Sequence changes in a minibinder against a cupin family protein

The target is a quercetin dioxygenase-like cupin family protein from Actinomycetes.

Target sequence: MLLPLAQAYHLPLDELVGAPATGDPRIHPRPVARDGVTWVPLSRTPGGPNAFKQILPVPATVPERLEQRTHEGHEWIYVLTGRLRLALGDQDFQLHAGEAAEFDTRTPHGMANVGSQPLELLIIFGLHGERVHMRARTK

Starting binder, the first parent sequence: GKTLKELLEEYTKAALELARKGNKLGASDPDIFYALQLDSLANFPEIPFYELNDKAEEVFAQFKEERDQ

Computed backbone of the complex, before any changes:
Amino acid sequence: MLLPLAQAYHLPLDELVGAPATGDPRIHPRPVARDGVTWVPLSRTPGGPNAFKQILPVPATVPERLEQRTHEGHEWIYVLTGRLRLALGDQDFQLHAGEAAEFDTRTPHGMANVGSQPLELLIIFGLHGERVHMRARTK
Amino acid sequence: GKTLKELLEEYTKAALELARKGNKLGASDPDIFYALQLDSLANFPEIPFYELNDKAEEVFAQFKEERDQ
């Protein structure tokens, strides 16, 4: 198995971590390419908000039907630049820069870039169902 | 191919190793967790993102228990 060794070579851990005991709240974002999408984690507190920037390139083709998936949780999307197509079940929406959407991720959903420039999104993943199950925090 | 369960077991081993290495280098808990997020995104494309995201939280919790003992 070479994955752990390859990971060590791709993740310069000593450069990723700041000076010891600085308490600096800033994050130095590191982009990661995954399946043609650039992901940039924007949060680093375990158990805290799951915030990411995504960059979707201009696609070679735009499919008539978006691939849709479901999972547990809740999602907020904010369009930083570009034009987003958001499929939610049988509905289809387009969002431009400055627009946002919020939905339960158990609804089938899919996203695509439908503009002529790279699409940049801020995405926050939440587990509203788990927060409801953990009711002590709201009472 | 490998099952999702087998892939997540492989991720767990690799991720715990990464966390231990970060700890040995003196990285803070947030920096270690950030590294786990990068590793999961970069090196485990066969695992759906939401599965990796949940597992990274579990791995970090397990690492903390191990460290605090």
């Amino acid at each position: 198995m070479l994955l752990p060794l390859a990971q060590a070579y791709h993740l310069p851990l000593d450069e990723l971590v700041g000076a010891p005991a600085t308490g600096d709240p800033r994050i130095h974002p590191r982009p990661v390419a995954r399946d043609g999408v650039t992901w940039v984690p924007l949060s680093r507190t375990p158990g805290g908000p799951n915030a990411f920037k995504q960059i979707l390139p201009v696609p070679a083709t735009v499919p008539e039907r978006l691939e849709q998936r479901t999972h547990e949780g809740h999602e907020w999307i904010y369009v930083l630049t570009g034009r987003l197509r958001l499929a939610l079940g049988d509905q289809d929406f387009q969002l431009h820069a400055g627009e946002a959407a919020e939905f339960d991720t158990r609804t089938p959903h899919g996203m695509a870039n439908v503009g002529s420039q790279p699409l940049e999104l801020l995405i926050i993943f939440g587990l509203h169902g788990e927060r409801v199950h953990m009711r002590a925090r709201t009472k | 191919g490998k099952t999702l369960k087998e892939l997540l077991e492989e991720y767990t081993k690799a991720a715990l190793e990464l966390a231990r290495k970060g700890n040995k280098l003196g990285a803070s808990d947030p920096d270690i967790f950030y590294a786990l997020q990068l590793d999961s995104l970069a090196n485990f494309p066969e695992i759906p993102f939401y599965e990796l995201n949940d597992k990274a939280e579990e791995v970090f919790a397990q690492f903390k228990e191990e460290r605090d003992q």

All structures and outcomes here are computed predictions of the interface, with no experimental measurement behind them.

Problem: If the binder carries Tyr34Ile, does predicted binding to the target suffer?

Solution: Yes, it is predicted to suffer greatly, and the parent sequence stays. Binder Tyr34, in helix 2, lies against target Ile27, Arg30, Pro41 and Arg44 and hydrogen bonds to the backbone of Arg30 and Pro41. With isoleucine, the binder cannot be placed reliably on the target. The shorter, branched side chain has no hydroxyl for those bonds and probably cannot fill the space of the ring.

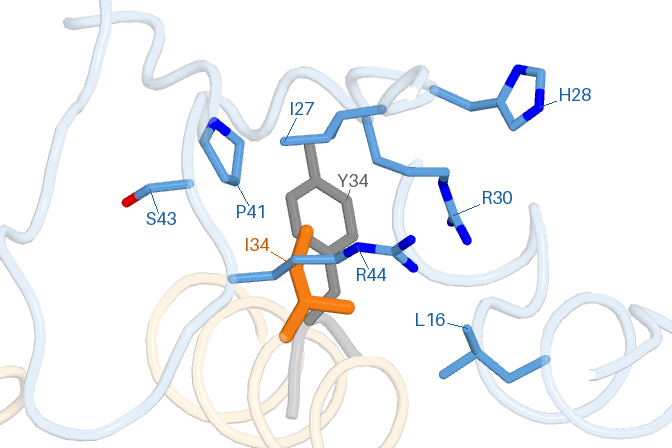
Tyr34Ile, with the old side chain in gray, the new one in orange, and target residues including Ile27, Arg30, Pro41 and Arg44 in blue. Throughout, dashed lines are the polar contacts of just the one model drawn; the text follows the consensus of the predictions, so the two can differ.

Problem: Would Ser40Asp with Asn43Asp make the binder worse or better at binding the target?

Solution: Far worse in the prediction, so neither is kept. Binder positions 40, in helix 2, and 43, in the following loop, only graze the target before and after. Elsewhere, binder Leu41 loses its packing against target Arg34, while binder Ala35 meets target Leu16. These small shifts do not explain so large a drop.

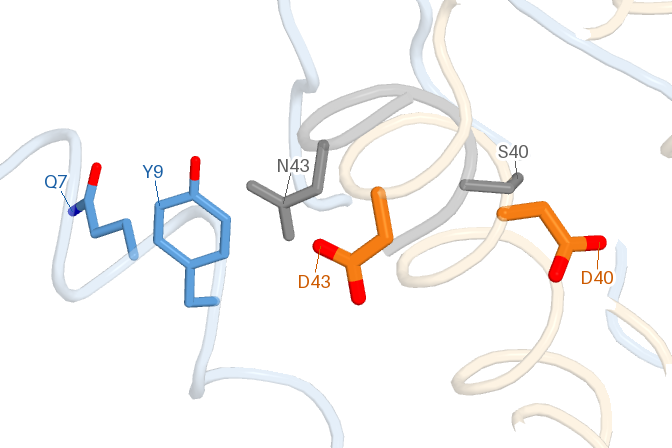
Asn43Asp and Ser40Asp near target Gln7 and Tyr9.

Problem: Can Ala27Trp with Leu38Asp be regarded as beneficial for engaging the target?

Solution: No, the pair is predicted to be highly detrimental and is dropped. Binder Leu38, in helix 2, sits among target Leu11, Arg30, Val32 and Pro41, while the binder's loop residue Ala27 just brushes target Val17. The variant has no dependable bound arrangement. A charge on this largely nonpolar patch is a likely cause, though the bulky tryptophan may also interfere.

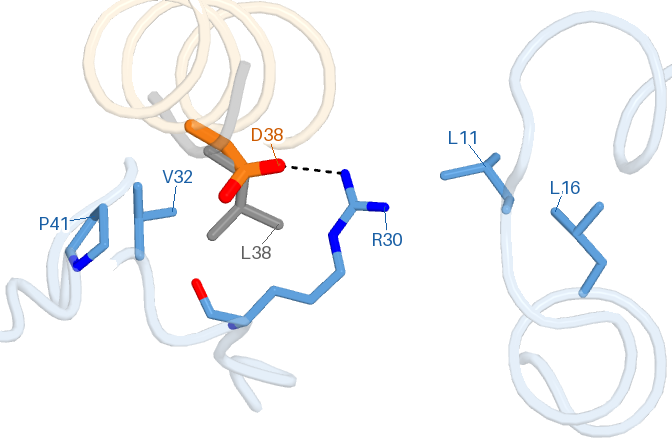
Leu38Asp with target Leu11, Leu16, Arg30, Val32 and Pro41.

Problem: Is the Glu57Met variant predicted to be the better binder?

Solution: No, it is predicted to be comparable, and the parent sequence stays. Binder Glu57, in helix 3, rests on target Pro46 and hydrogen bonds to the backbone of target Gly47. Methionine holds no lasting contact, which suggests that the glutamate's interactions contribute little overall.

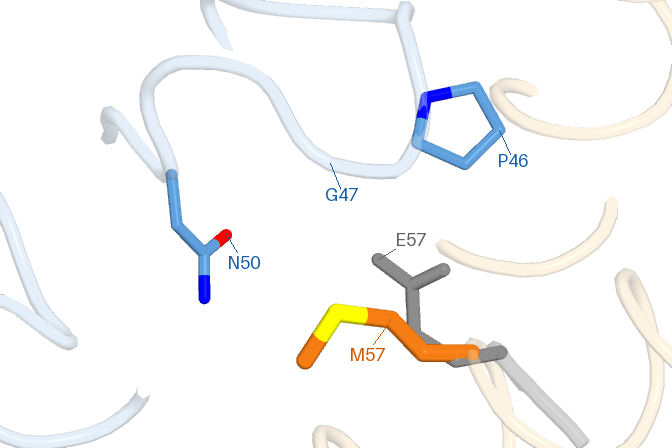
Glu57Met near target Pro46, Gly47 and Asn50.

Problem: In what direction, if any, would Phe33Arg with Leu41Pro move predicted binding?

Solution: Sharply downward, so both are discarded. In helix 2, binder Phe33 covers target Arg44, Thr45 and Pro46. Binder Leu41 touches target Val32, Arg34 and Trp39, and its backbone hydrogen bonds to that arginine. The variant cannot be positioned with confidence. Proline may distort the helix, and the new arginine may be repelled by target Arg44, but their effects cannot be separated.

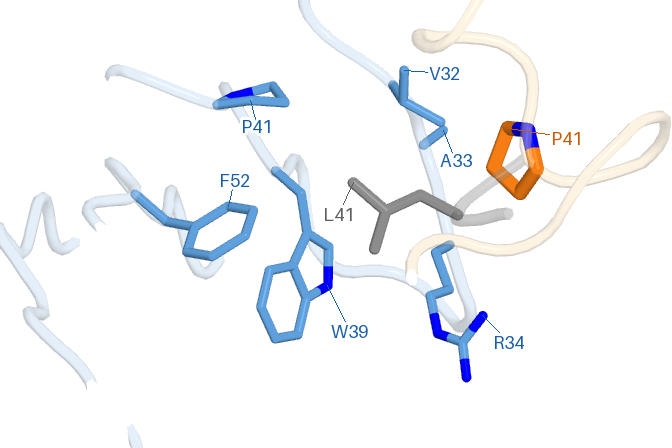
Leu41Pro, laid onto the parent's pose, with target Val32, Arg34, Trp39 and Phe52.

Problem: If Gln37Asp is made, does predicted binding suffer?

Solution: Yes, it is expected to suffer, and glutamine stays. Binder Gln37, in helix 2, leans on target Pro41 and hydrogen bonds to the backbone of target Ser43. Aspartate only skims target Ser43 and Asn50. It is shorter and lacks an amide to donate a hydrogen bond, which plausibly accounts for the loss.

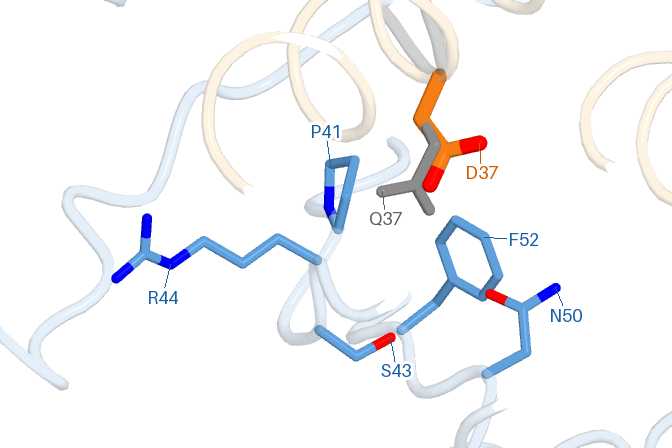
Gln37Asp with target Pro41, Ser43 and Asn50.

Problem: Would Asp54Lys make the modelled binding worse or better?

Solution: Better in the model, and Lys54 enters the parent sequence. Neither side chain at this helix 3 position keeps contact with the target, so contacts do not explain the gain. Lysine favors helices more than aspartate does and may ease repulsion within this acidic binder.

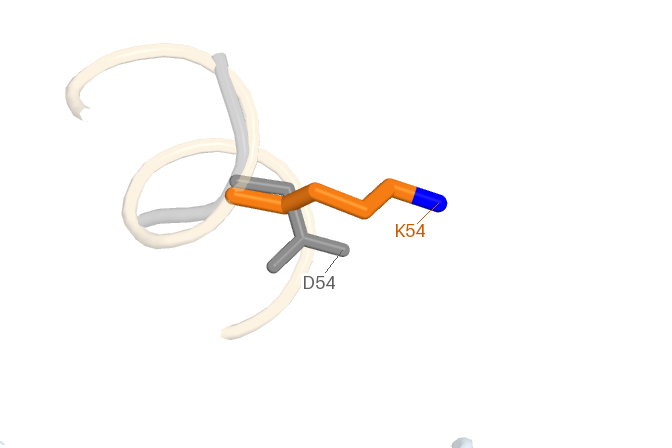
Asp54Lys, with no target residue close enough to be drawn.

Problem: Can Leu18Met with Leu41Asp be considered beneficial for engaging the target?

Solution: No, the predicted effect is severely detrimental, and neither is retained. In helix 1, binder Leu18 scarcely reaches target Leu13, whereas methionine settles on target Pro12. Binder Asp41 keeps target Val32 and bonds to the backbone of target Ala33, but gives up leucine's contacts with target Arg34 and Trp39. Binder Phe49 shifts from target Phe125 toward Arg34 and Asp35, and binder Tyr34 loses packing against target Arg30. Replacing a nonpolar anchor with a charge is the likelier cause, although it is not tested alone.

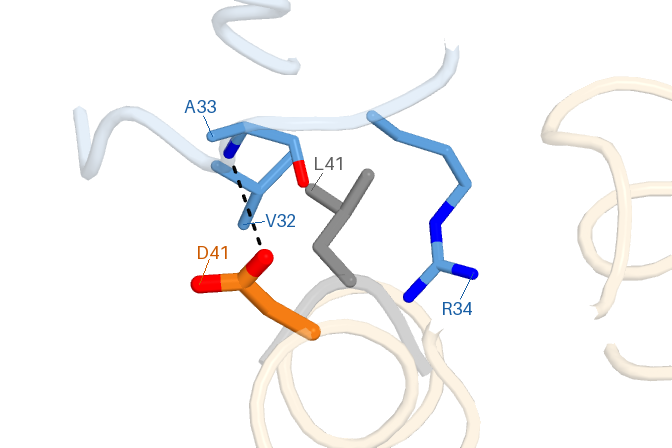
Leu41Asp, with the parent laid onto the variant's pose, beside target Val32, Ala33 and Arg34.

Problem: Is the variant with Phe33Tyr and Glu57Gln predicted to be the better binder?

Solution: Yes, it is predicted to be better, and both changes join the parent sequence. Binder Tyr33 covers target Arg44, Thr45 and Pro46 just as phenylalanine does, while adding a polar hydroxyl. Binder position 57 loses its charge and trades target Pro46 and Gly47 for target Leu127. Either change, or both, could supply the gain.

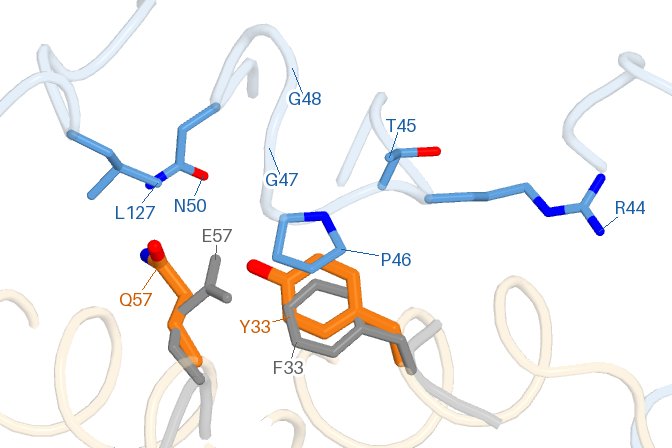
Phe33Tyr and Glu57Gln with target Arg44, Thr45, Pro46, Gly47 and Leu127.

Problem: Which way, if any, would Leu25Ala with Tyr33Phe move predicted binding?

Solution: Downward, so the parent sequence stands. Binder Leu25, in helix 1, touches target Val17, a contact the smaller alanine does not maintain. The ring at binder position 33 keeps its partners. The binder shifts on the target, with its Gln57 gaining a hydrogen bond to the backbone of target Gly47 and its Ser40 backbone losing one to target Arg34. The result fits a preference for tyrosine, but the lost leucine contact could equally explain it.

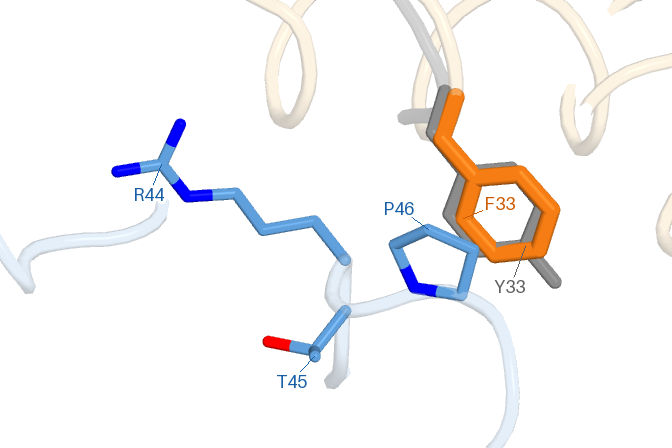
Tyr33Phe with target Arg44, Thr45 and Pro46.

Problem: If Leu38Glu and Tyr50Phe are made together, does binding suffer?

Solution: Yes, it is predicted to suffer, and both are set aside. Binder Glu38 still meets target Arg30 and Val32 but loses target Pro41. In helix 3, binder Phe50 keeps the tyrosine's contact with target His71 and adds target Glu72. The bond from the binder's Ser40 backbone to target Arg34 disappears. Both variants with an acid at position 38 fare poorly, suggesting a nonpolar preference, though each carries a second change.

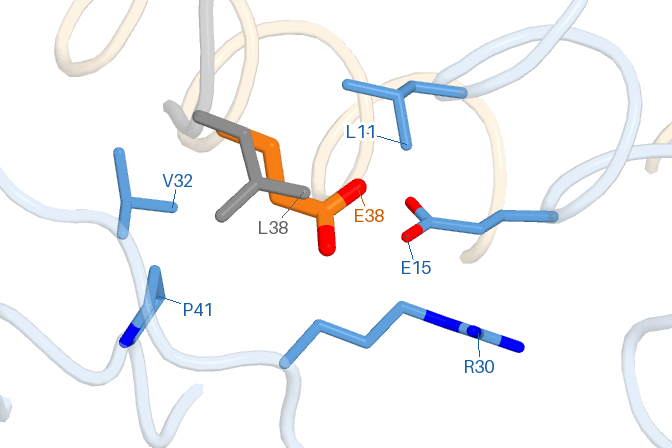
Leu38Glu with target Glu15, Arg30, Val32 and Pro41.

Problem: Would Asp39Phe with Gln57His make the binder worse or better at binding?

Solution: Better, by prediction, and both pass into the parent sequence. Binder Asp39, in helix 2, has no stable contact in the parent, whereas phenylalanine lies against target Tyr9 and Leu11. Binder His57 keeps target Leu127 and adds target Pro46. Binder Tyr33 also reaches target Ser43, and binder Asn43 and Phe49 engage target Arg34, although Phe49 leaves target Phe125. Covering nonpolar surface with a ring is a plausible benefit, but the credit belongs to the pair.

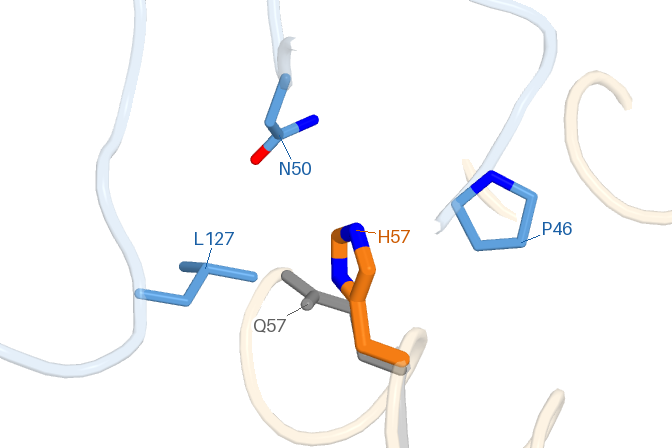
Gln57His with target Pro46, Asn50 and Leu127.

Problem: Can Asn43Leu be regarded as beneficial for engaging the target?

Solution: No, it is predicted to be detrimental, and asparagine stays. In this parent, the binder's loop residue Asn43 rests against target Tyr9 and His10 and hydrogen bonds to the His10 backbone. Leucine keeps only the bond from its own backbone to target Arg34, and neighboring binder Phe44 loses its bond to that arginine. Some packing is gained elsewhere, but the site appears to favor a neutral polar amide.

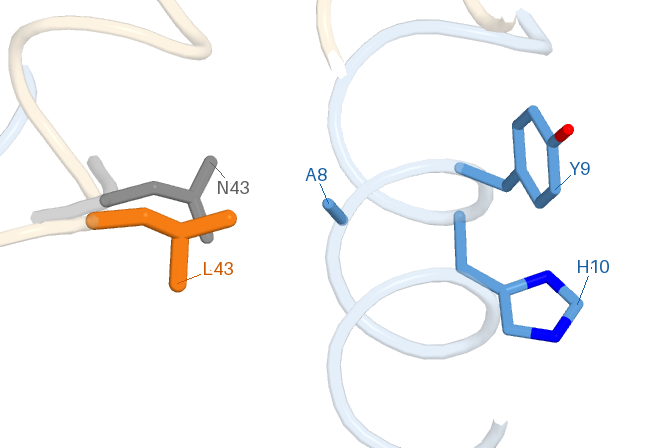
Asn43Leu with target Ala8, Tyr9 and His10.

Problem: Is the variant with Glu17Ile and Phe60Trp predicted to bind better?

Solution: No, it is predicted to be about equal and is not adopted. Binder position 17, in helix 1, touches target Leu5 with either side chain, and either ring at position 60, in helix 3, meets target Pro46. Binder Tyr33 loses target Ser43 and binder His57 loses target Pro46, with no evident net cost. Neither new side chain finds an additional partner, which may explain the tie.

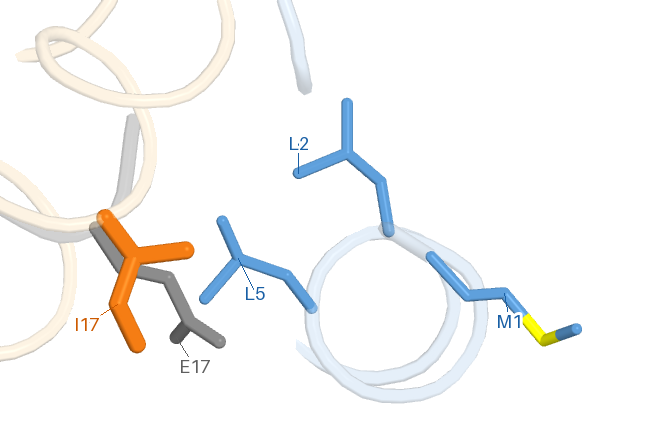
Glu17Ile with target Met1, Leu2 and Leu5.

Problem: In what direction, if any, would Pro48Tyr move predicted binding?

Solution: It stays about level, so proline remains. The binder's loop residue Pro48 hardly meets target Arg34, while tyrosine lies against target Arg69 and His71 and hydrogen bonds to the histidine. Binder Tyr33 and Gln37 gain bonds to target Asn50, and binder Tyr50 reaches target Trp39, but binder Tyr33 and His57 lose packing on target Ser43 and Pro46, respectively. Added contacts need not improve a design, perhaps because polar groups must shed water to form them.

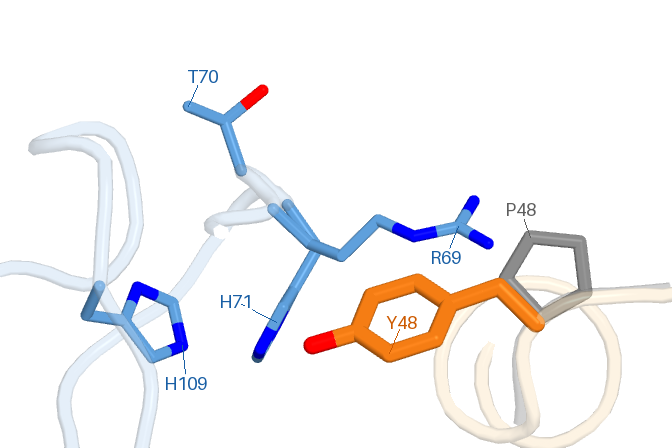
Pro48Tyr with target Arg69, Thr70, His71 and His109.

Problem: If Ala35Tyr and Tyr50Leu are made together, does binding suffer?

Solution: Yes, it is predicted to suffer heavily, and neither is kept. Binder Ala35, in helix 2, fits against target Pro12 and Leu16, whereas tyrosine leaves Pro12 and spreads over target Tyr9, Leu11, Leu13 and Leu16. Binder Leu50 keeps target His71 and adds target Thr105 and Phe125. Nearby contacts rearrange, with binder Ser40 losing its bond to target Arg34 and binder Leu41 moving off target Val32. A large ring in alanine's place may unseat helix 2, though losing Tyr50 could also matter.

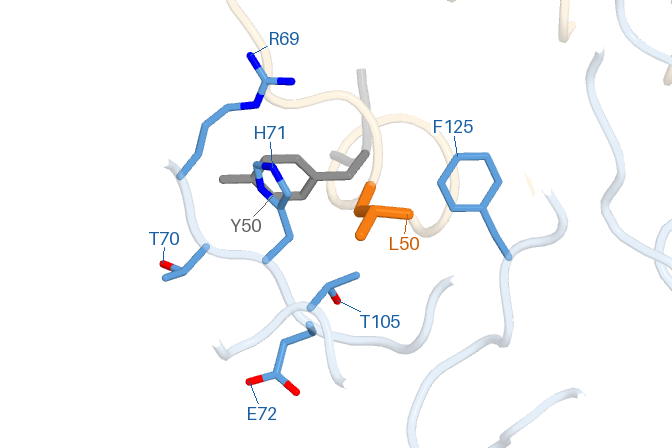
Tyr50Leu with target His71, Thr105 and Phe125.

The best design overall carries Phe33Tyr, Asp39Phe, Asp54Lys and Glu57His. Its interface is modelled with confidence, and it is predicted to bind far better than the starting binder.

Final sequence: GKTLKELLEEYTKAALELARKGNKLGASDPDIYYALQLFSLANFPEIPFYELNKKAHEVFAQFKEERDQ

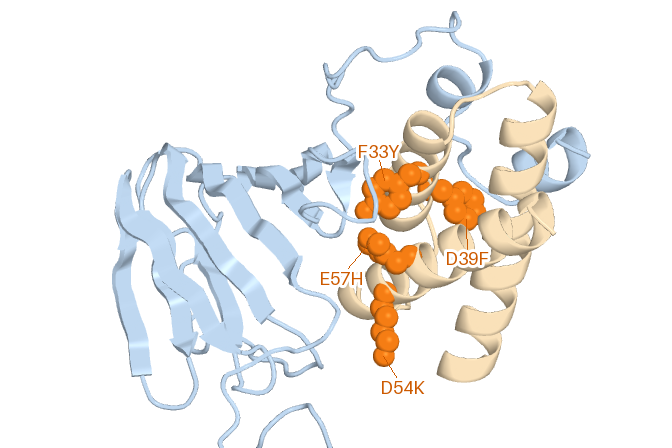
The whole final complex, with the target in pale blue, the binder in pale orange, and side chains that differ from the start as orange spheres.

The predictions favor an interface carried by binder helix 2. The clearest evidence, from single changes, supports tyrosine at 34 and glutamine at 37, along with asparagine at loop position 43, each of which combines packing with hydrogen bonding to the target's backbone. Paired changes suggest leucine at 38 and 41 for the nonpolar surface around target Val32, Trp39 and Pro41, and a small residue at 35. They also point to aromatic rings at 33, over target Arg44 to Pro46, and at 39, against target Tyr9 and Leu11. Lysine is favored over aspartate at binder position 54 despite having no steady contact, while positions 17, 48, 57 and 60 appear to tolerate the alternatives tried.

The predictions disfavor isoleucine at binder position 34, aspartate at 37 and leucine at 43. With less certainty, because the changes come in pairs, they also argue against acidic side chains at 38, 40, 41 and 43, proline at 41, arginine at 33 and a bulky ring at 35.